# A minibinder against a DUF4404 family protein

The binder covers a largely helical surface of a DUF4404 family protein from Gammaproteobacteria, where hydrophobic side chains lie among charged ones. The starting design has 84 residues and meets this surface with two helices.

Target sequence: MSKERIRELLGQLKEEIRRTDVDDELQAMMGELDADIHGVIENEEDVSAVVDRAKELEADFATRHPAAAGFFREVIDLLVRMGI

Starting binder sequence: SDEIEEDIIEILRLMIRFLRSFREFVREKKRRVERGEGSEEDLEELERYIRRMIRFMRLLIRLLLRIIRELFEEEKRERERRRN

Predicted structure:
Amino acid sequence: MSKERIRELLGQLKEEIRRTDVDDELQAMMGELDADIHGVIENEEDVSAVVDRAKELEADFATRHPAAAGFFREVIDLLVRMGI
Amino acid sequence: SDEIEEDIIEILRLMIRFLRSFREFVREKKRRVERGEGSEEDLEELERYIRRMIRFMRLLIRLLLRIIRELFEEEKRERERRRN
């Protein structure tokens, strides 16, 4: 059962978010990520909208920040592979 | 469903690795500010990229949590049907 692995990875992700030291405004945004993981956020994003946003970000980041562009490409590939 | 769970695990691992790299990105911005390096335009652009990355991670986390929740609720309902 992969359920315990997913919980463990969500815990690790939460910890990495907490370790990220950003400016006060951005710290509030990082706190929103942590709250989303713990909370009952019911805002549901359409999968195609997330893929489209990732494609936009991949293009925008490609020249100046290729590691970030790579992340967006890998996410796109995985979401497409899931059949959504 | 086993394939979807494996894809979710892979995305979570990717996000954890990306966040570790992202933290260095934020630290580099802070080091440049402290040393007086980089133009105001360069630092503002970097800040915008950081905001866009955080916003996308939030969208992706919300999508993943929805998929995980739906998957586990379907398993729970199937167990209840077998008992009835």

No binder here has been made or tested, so all structures and binding outcomes are computed predictions. Each round edits the parent sequence, the best design so far. Edited residues are always the binder's, and the residues they contact are the target's.

## Round 1

Arg13Gln, Arg58Gly and Leu63Glu come together. Arg13 touches target Leu9 near the like-charged Arg5, Arg58 forms salt bridges with Glu32 and Asp36, and Leu63 rests against Val47, Val50 and Leu79.

If these edits are applied, predicted binding drops sharply. Gln13 keeps Leu9, Gly58 loses the salt bridges, and Glu63 retains only Val47. Lost charge pairing and a carboxylate in a hydrophobic patch are both plausible costs.

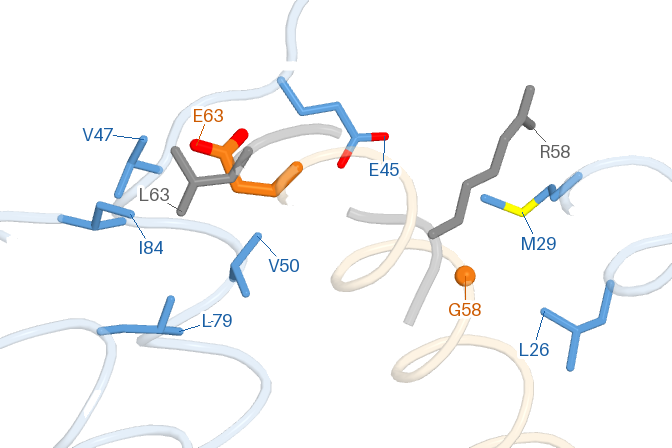
Leu63Glu and Arg58Gly near target Met29, Val47, Val50 and Leu79, with old side chains gray, new ones orange and target residues blue. Here and below, any dashes link polar atoms that lie close in one sampled model; the discussion ignores those that don't recur across predictions.

## Round 2

Leu12Tyr replaces a first-helix leucine that lies against target Leu9 and Leu10.

With the parent sequence as the baseline, it lowers predicted affinity. Tyr12 keeps both partners and adds Leu13, but binder Ile8 shifts from target Ile6 to Met82. The larger ring may disturb the neighbouring packing.

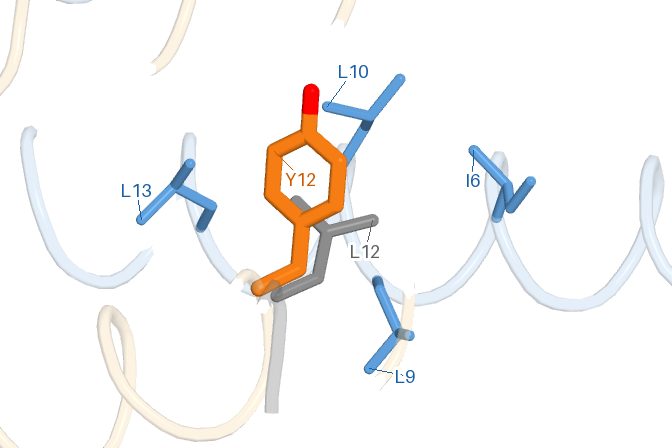
Leu12Tyr beside target Ile6, Leu9, Leu10 and Leu13.

## Round 3

The edits are Arg23Ile, Ile50Val and Phe56Val. Arg23 pairs with target Glu16, Ile50 touches Leu26, and Phe56 sits among Val50, Arg53, Ala54, Leu57, Phe71, Phe72 and Val75.

In silico, affinity declines steeply, and the variant cannot be placed reliably on the target. Valine probably underfills the Phe56 pocket, though the other edits may contribute.

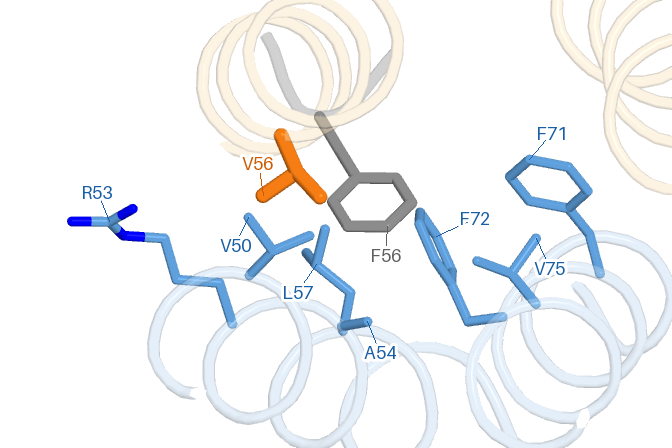
Phe56Val among target Val50, Leu57, Phe71, Phe72 and Val75.

## Round 4

Leu14Phe enlarges a side chain that meets target Phe71 and Glu74.

Introduce it and the prediction is a large decline in binding. Phe14 touches the same residues, so the contacts do not explain the loss; the rigid ring may simply fit poorly.

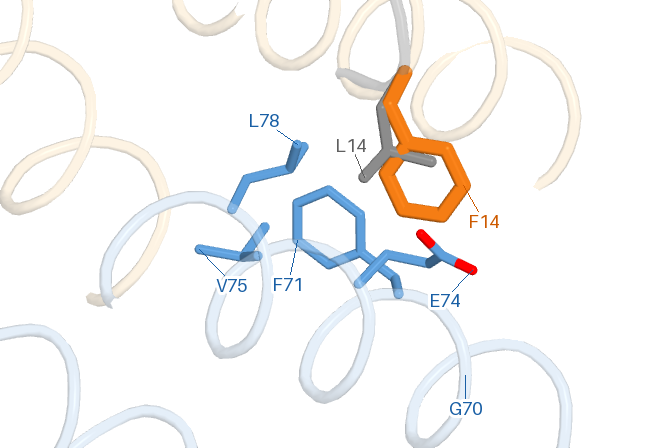
Leu14Phe next to target Phe71, Glu74 and Val75.

## Round 5

Lys76Glu reverses a charge late in the second helix, where the lysine makes no lasting contact with the target.

In the computed assessment, this binder outperforms the parent sequence, and the edit is carried forward. Glu76 makes no lasting contact either. A longer-range attraction to target Lys3 is conceivable, but the contacts leave the gain unexplained.

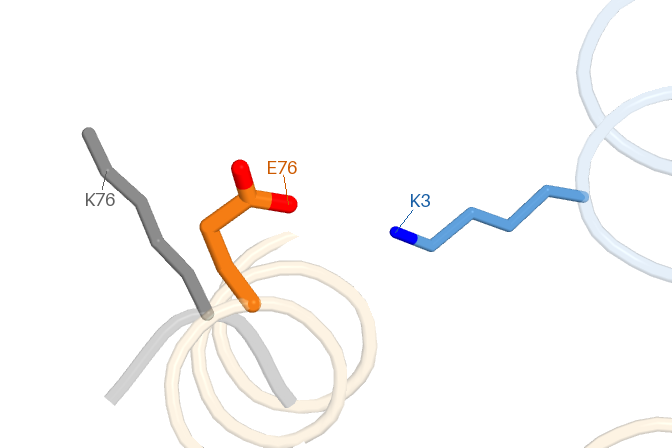
Lys76Glu shown with target Lys3.

## Round 6

This round combines Met57Arg, Arg66Met and Ile68Leu. Met57 grazes target Leu33, Arg66 hydrogen-bonds to the backbone of Glu45, and Ile68 touches Ile6.

If all three are applied, predicted binding falls far, with no dependable model of the complex. Charge beside target Leu33 may be costly, as may the methionine's inability to replace arginine's hydrogen bond.

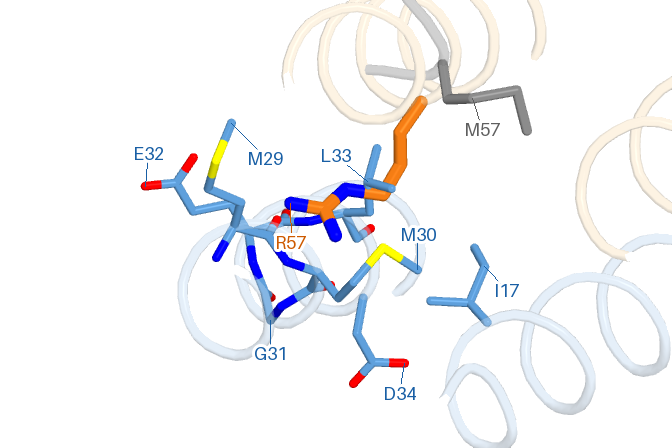
Met57Arg, overlaid on the parent's pose, near target Met29, Met30 and Leu33.

## Round 7

Next come Arg51Gly, Phe56Leu and Ile68Thr. Arg51 pairs with target Glu25 and lies along Leu26 and Met29, Phe56 occupies its pocket, and Ile68 touches Ile6.

Against the parent sequence, the edits greatly lower predicted affinity. Gly51 and Thr68 lose steady contact, while Leu56 no longer reaches Val50 or Phe71. Each removes packing, and glycine may also loosen the helix.

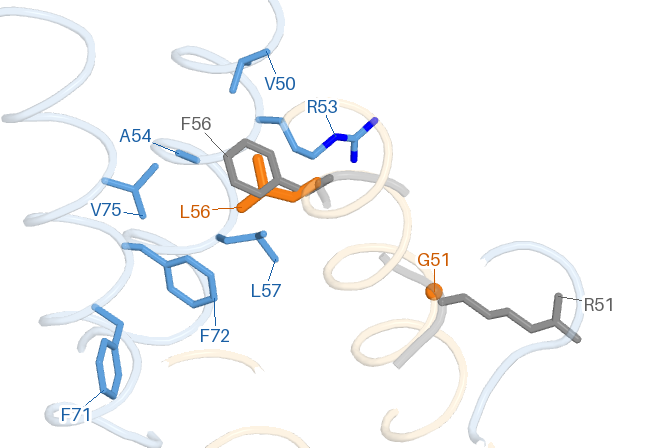
Phe56Leu and Arg51Gly, with target Val50, Leu57, Phe71 and Phe72.

## Round 8

Arg23Tyr, Phe56Met and Arg66Ala change the arginine paired with target Glu16, the pocket ring, and the arginine bonded to the Glu45 backbone.

In silico, affinity falls well below that of the parent sequence. Tyr23 keeps only Thr20, Met56 misses Phe71, and Ala66 merely brushes Ile41. The lost polar bonds and the missing ring-to-ring contact could all matter.

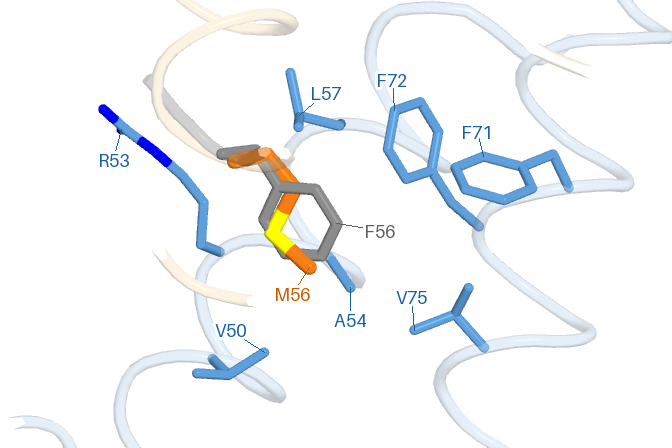
Phe56Met among target Val50, Leu57, Phe71 and Phe72.

## Round 9

Leu14Phe returns with Ile16Thr and Lys30Phe. Leu14 meets target Phe71 and Glu74, Ile16 lies across Leu9, Gln12, Leu13 and Glu16, and Lys30 pairs with Asp21.

Introduce these and modelled binding declines severely, leaving the binder's placement uncertain. Leu14Phe alone already carries a large penalty, so this says little about the other two.

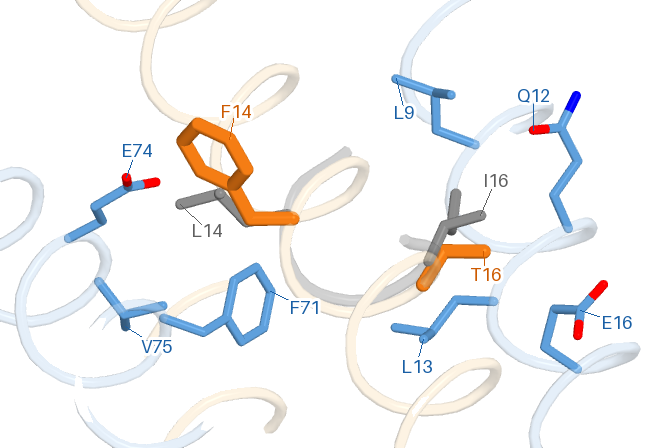
Leu14Phe and Ile16Thr facing target Leu9, Leu13, Phe71 and Glu74.

## Round 10

Arg55Leu removes a charge from a side chain resting on target Met29.

As modelled, the binder performs like the parent sequence, which stays in place. Leu55 also rests on Met29, suggesting that the arginine's hydrocarbon stem supplies this contact and its charge is dispensable.

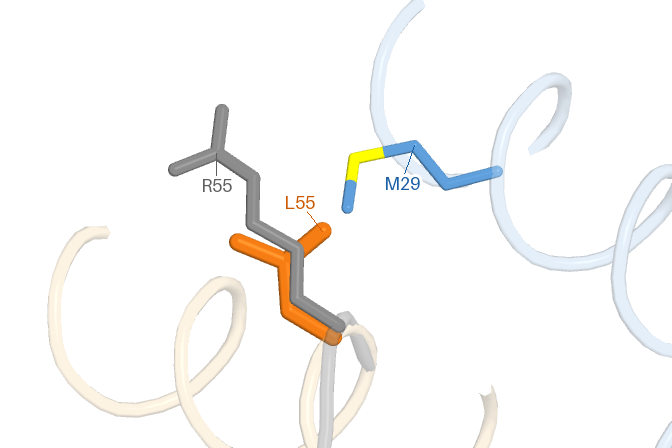
Arg55Leu against target Met29.

## Round 11

Phe22Leu shrinks a first-helix residue that has no persistent target contact in the parent sequence.

If it is applied, predicted binding stays about flat, and the edit is not kept. Leu22 only skims target Thr20, consistent with a peripheral position that does not need a ring.

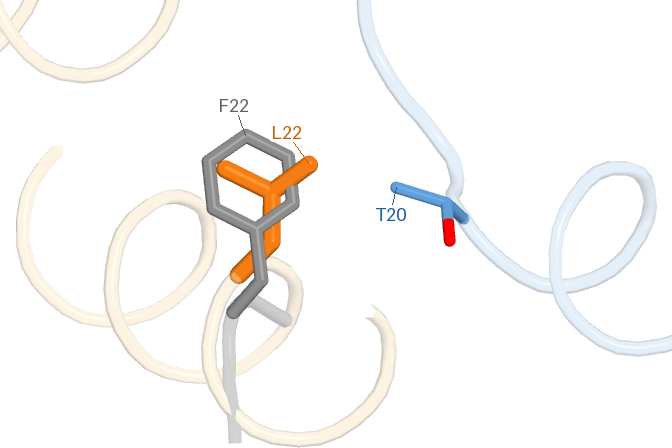
Phe22Leu near target Thr20.

## Round 12

The edits are Val26Tyr, Glu45Ile and Ile54Phe. Val26 touches target Val22, Glu45 forms a salt bridge with Arg64, and Ile54 meets Met29, Met30 and Leu33.

Relative to the parent sequence, they raise predicted affinity, and all three are carried forward. Tyr26 covers Asp21 as well as Val22, Phe54 contacts Thr20 and Met30, and Ile45 gives up the salt bridge. The rings may cover the region around this target loop better, although no edit can be credited alone.

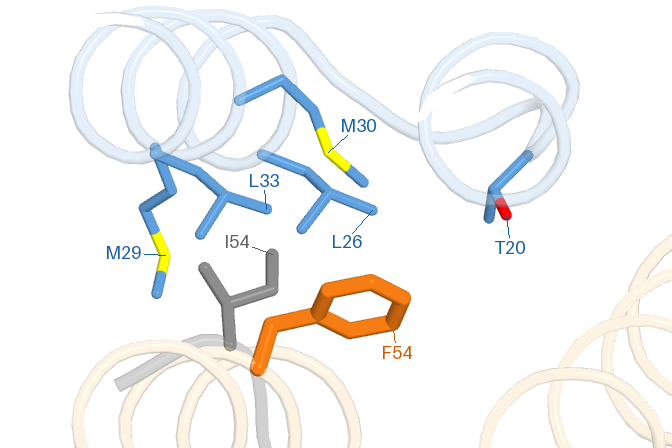
Ile54Phe among target Thr20, Leu26, Met29, Met30 and Leu33.

## Round 13

Leu14Val, Phe56Gln and Arg66Val are combined. Leu14 touches target Phe71, Glu74 and Val75, Phe56 fills its pocket, and Arg66 meets Asn43 and the Glu45 backbone.

In silico, affinity declines heavily. Val14 keeps only Phe71, Gln56 keeps only Leu57, and Val66 has no stable partner. The largely vacated hydrophobic pocket is a likely contributor.

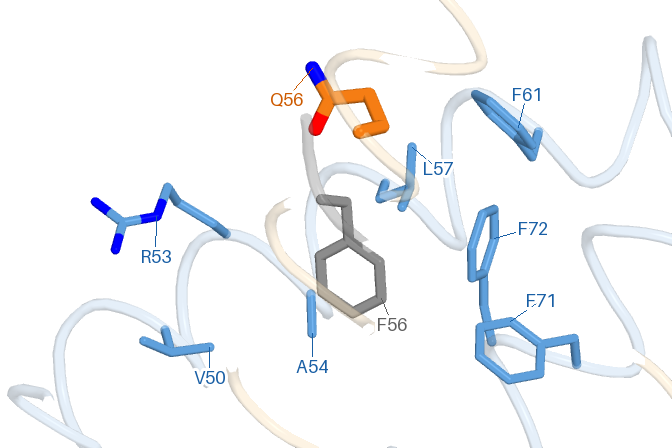
Phe56Gln with target Val50, Leu57, Phe71 and Phe72.

## Round 14

This variant carries Ile8Tyr, Arg55Phe and Leu63Arg. Ile8 touches target Ile6, Arg55 touches Met29, and Leu63 contacts Glu45, Val47, Val50 and Leu79.

Introduce the three and the result is much weaker predicted binding. Tyr8 turns to Met82, Phe55 stays on Met29, and Arg63 holds only Val47, as glutamate did in round 1. That patch seems to disfavor either charge, though neither is tested alone.

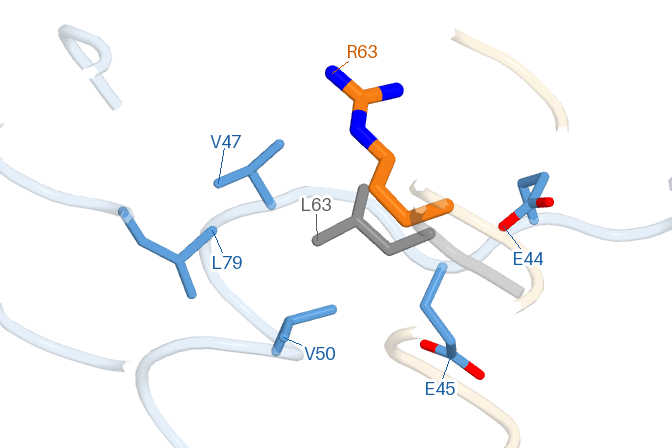
Leu63Arg near target Glu45, Val47, Val50 and Leu79.

## Round 15

The edits are Arg13Glu, Leu43Tyr and Leu65Met. Arg13 lies on target Leu9 close to the positive Arg5, Leu43 has no regular target contact, and Leu65 touches Leu10 and Ile37.

The computed assessment puts this binder ahead of the parent sequence, and all three edits are carried forward. Glu13 keeps Leu9 and forms a salt bridge with Arg5, Tyr43 stays off the target, and Met65 keeps only Ile37. Turning repulsion into attraction is the most natural explanation, but the edits are not separated.

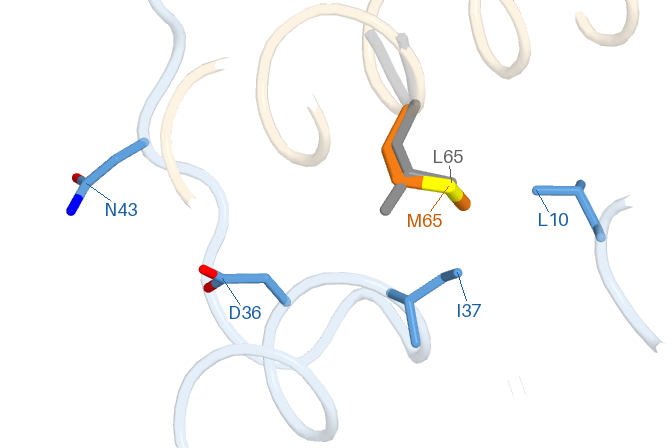
Leu65Met near target Leu10, Asp36 and Ile37.

## Round 16

Ile11Gln puts an amide where isoleucine lies against target Leu78 and Leu79.

If it is applied, expected binding stays roughly level, and the parent sequence is retained. Gln11 keeps Leu78 and hydrogen-bonds to the Val75 backbone, which may offset the lost packing on Leu79.

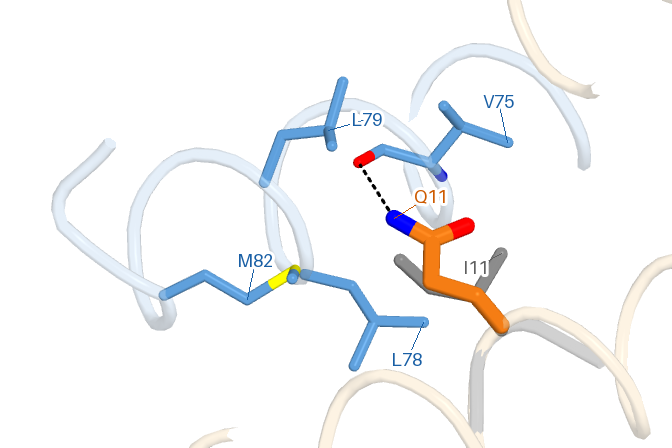
Ile11Gln beside target Val75, Leu78 and Leu79.

## Round 17

Arg23Leu, Arg27Gln and Leu59Arg come together. Arg23 binds target Glu16 through both side chain and backbone while lying near the like-charged Arg19. Arg27 has no sustained contact, and Leu59 touches Glu45.

Compared with the parent sequence, the edits lower predicted affinity and are dropped. Leu23 meets Arg19, Leu26 and Met30, Gln27 reaches Val22, and Arg59 pairs with Glu45. These new contacts may not repay the lost bonds to Glu16.

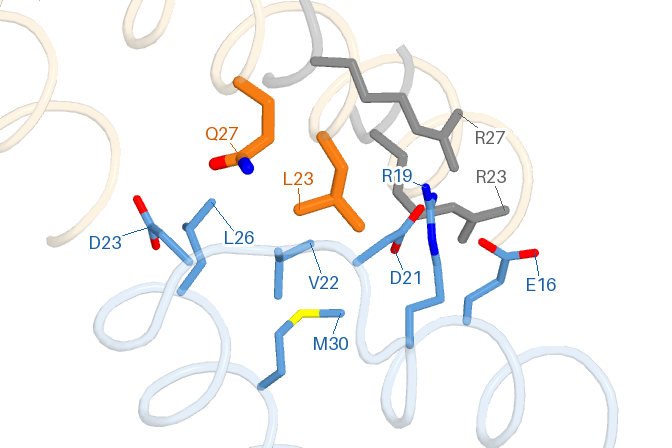
Arg23Leu and Arg27Gln near target Glu16, Arg19, Val22, Leu26 and Met30.

## What the predictions favor

The best design comes from round 15 and carries Arg13Glu, Val26Tyr, Leu43Tyr, Glu45Ile, Ile54Phe, Leu65Met and Lys76Glu. It is predicted to bind far better than the start, with a confidently modelled interface.

Final binder sequence: SDEIEEDIIEILELMIRFLRSFREFYREKKRRVERGEGSEEDYEILERYIRRMFRFMRLLIRLLMRIIRELFEEEERERERRRN

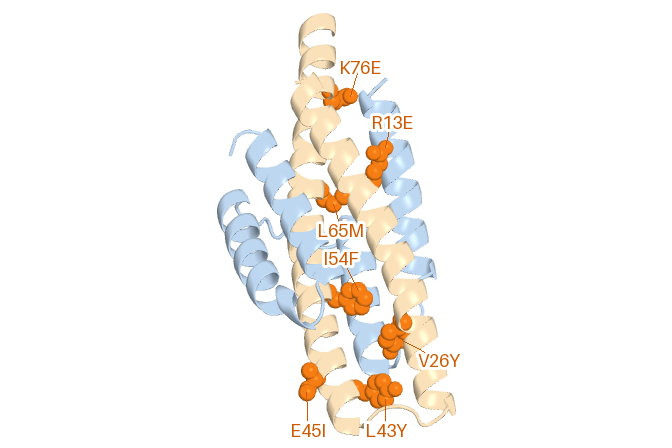
The final complex, with the target pale blue, the binder pale orange and side chains that differ from the start as orange spheres.

The predictions favor a closely fitted hydrophobic core. Binder Phe56 fills the pocket around target Leu57, Phe71 and Phe72, and binder Leu63 covers target Val47, Val50 and Leu79. Every variant changing either fares much worse, though always with other edits present. Binder positions 12 and 14 prefer leucine to the aromatics tried singly there. Rings do appear welcome at binder positions 26 and 54, facing target Val22 and Asp23, and Met29 and Met30, respectively.

Around that core, the predictions favor complementary polar groups: binder Glu13 opposite target Arg5, and binder Arg23, Arg51, Arg58 and Arg66 opposite target Glu16, Glu25, the Glu32 and Asp36 pair, and the Glu45 backbone. These preferences are inferred from combined edits, whereas glutamate at binder position 76 helps by itself. Binder positions 11, 22 and 55 each tolerate the single substitution tried.

The changes to avoid, on these predictions, are shrinking binder Phe56, putting charge against hydrophobic patches, adding bulk at binder positions 12 and 14, and stripping the arginines that reach the target's acidic residues.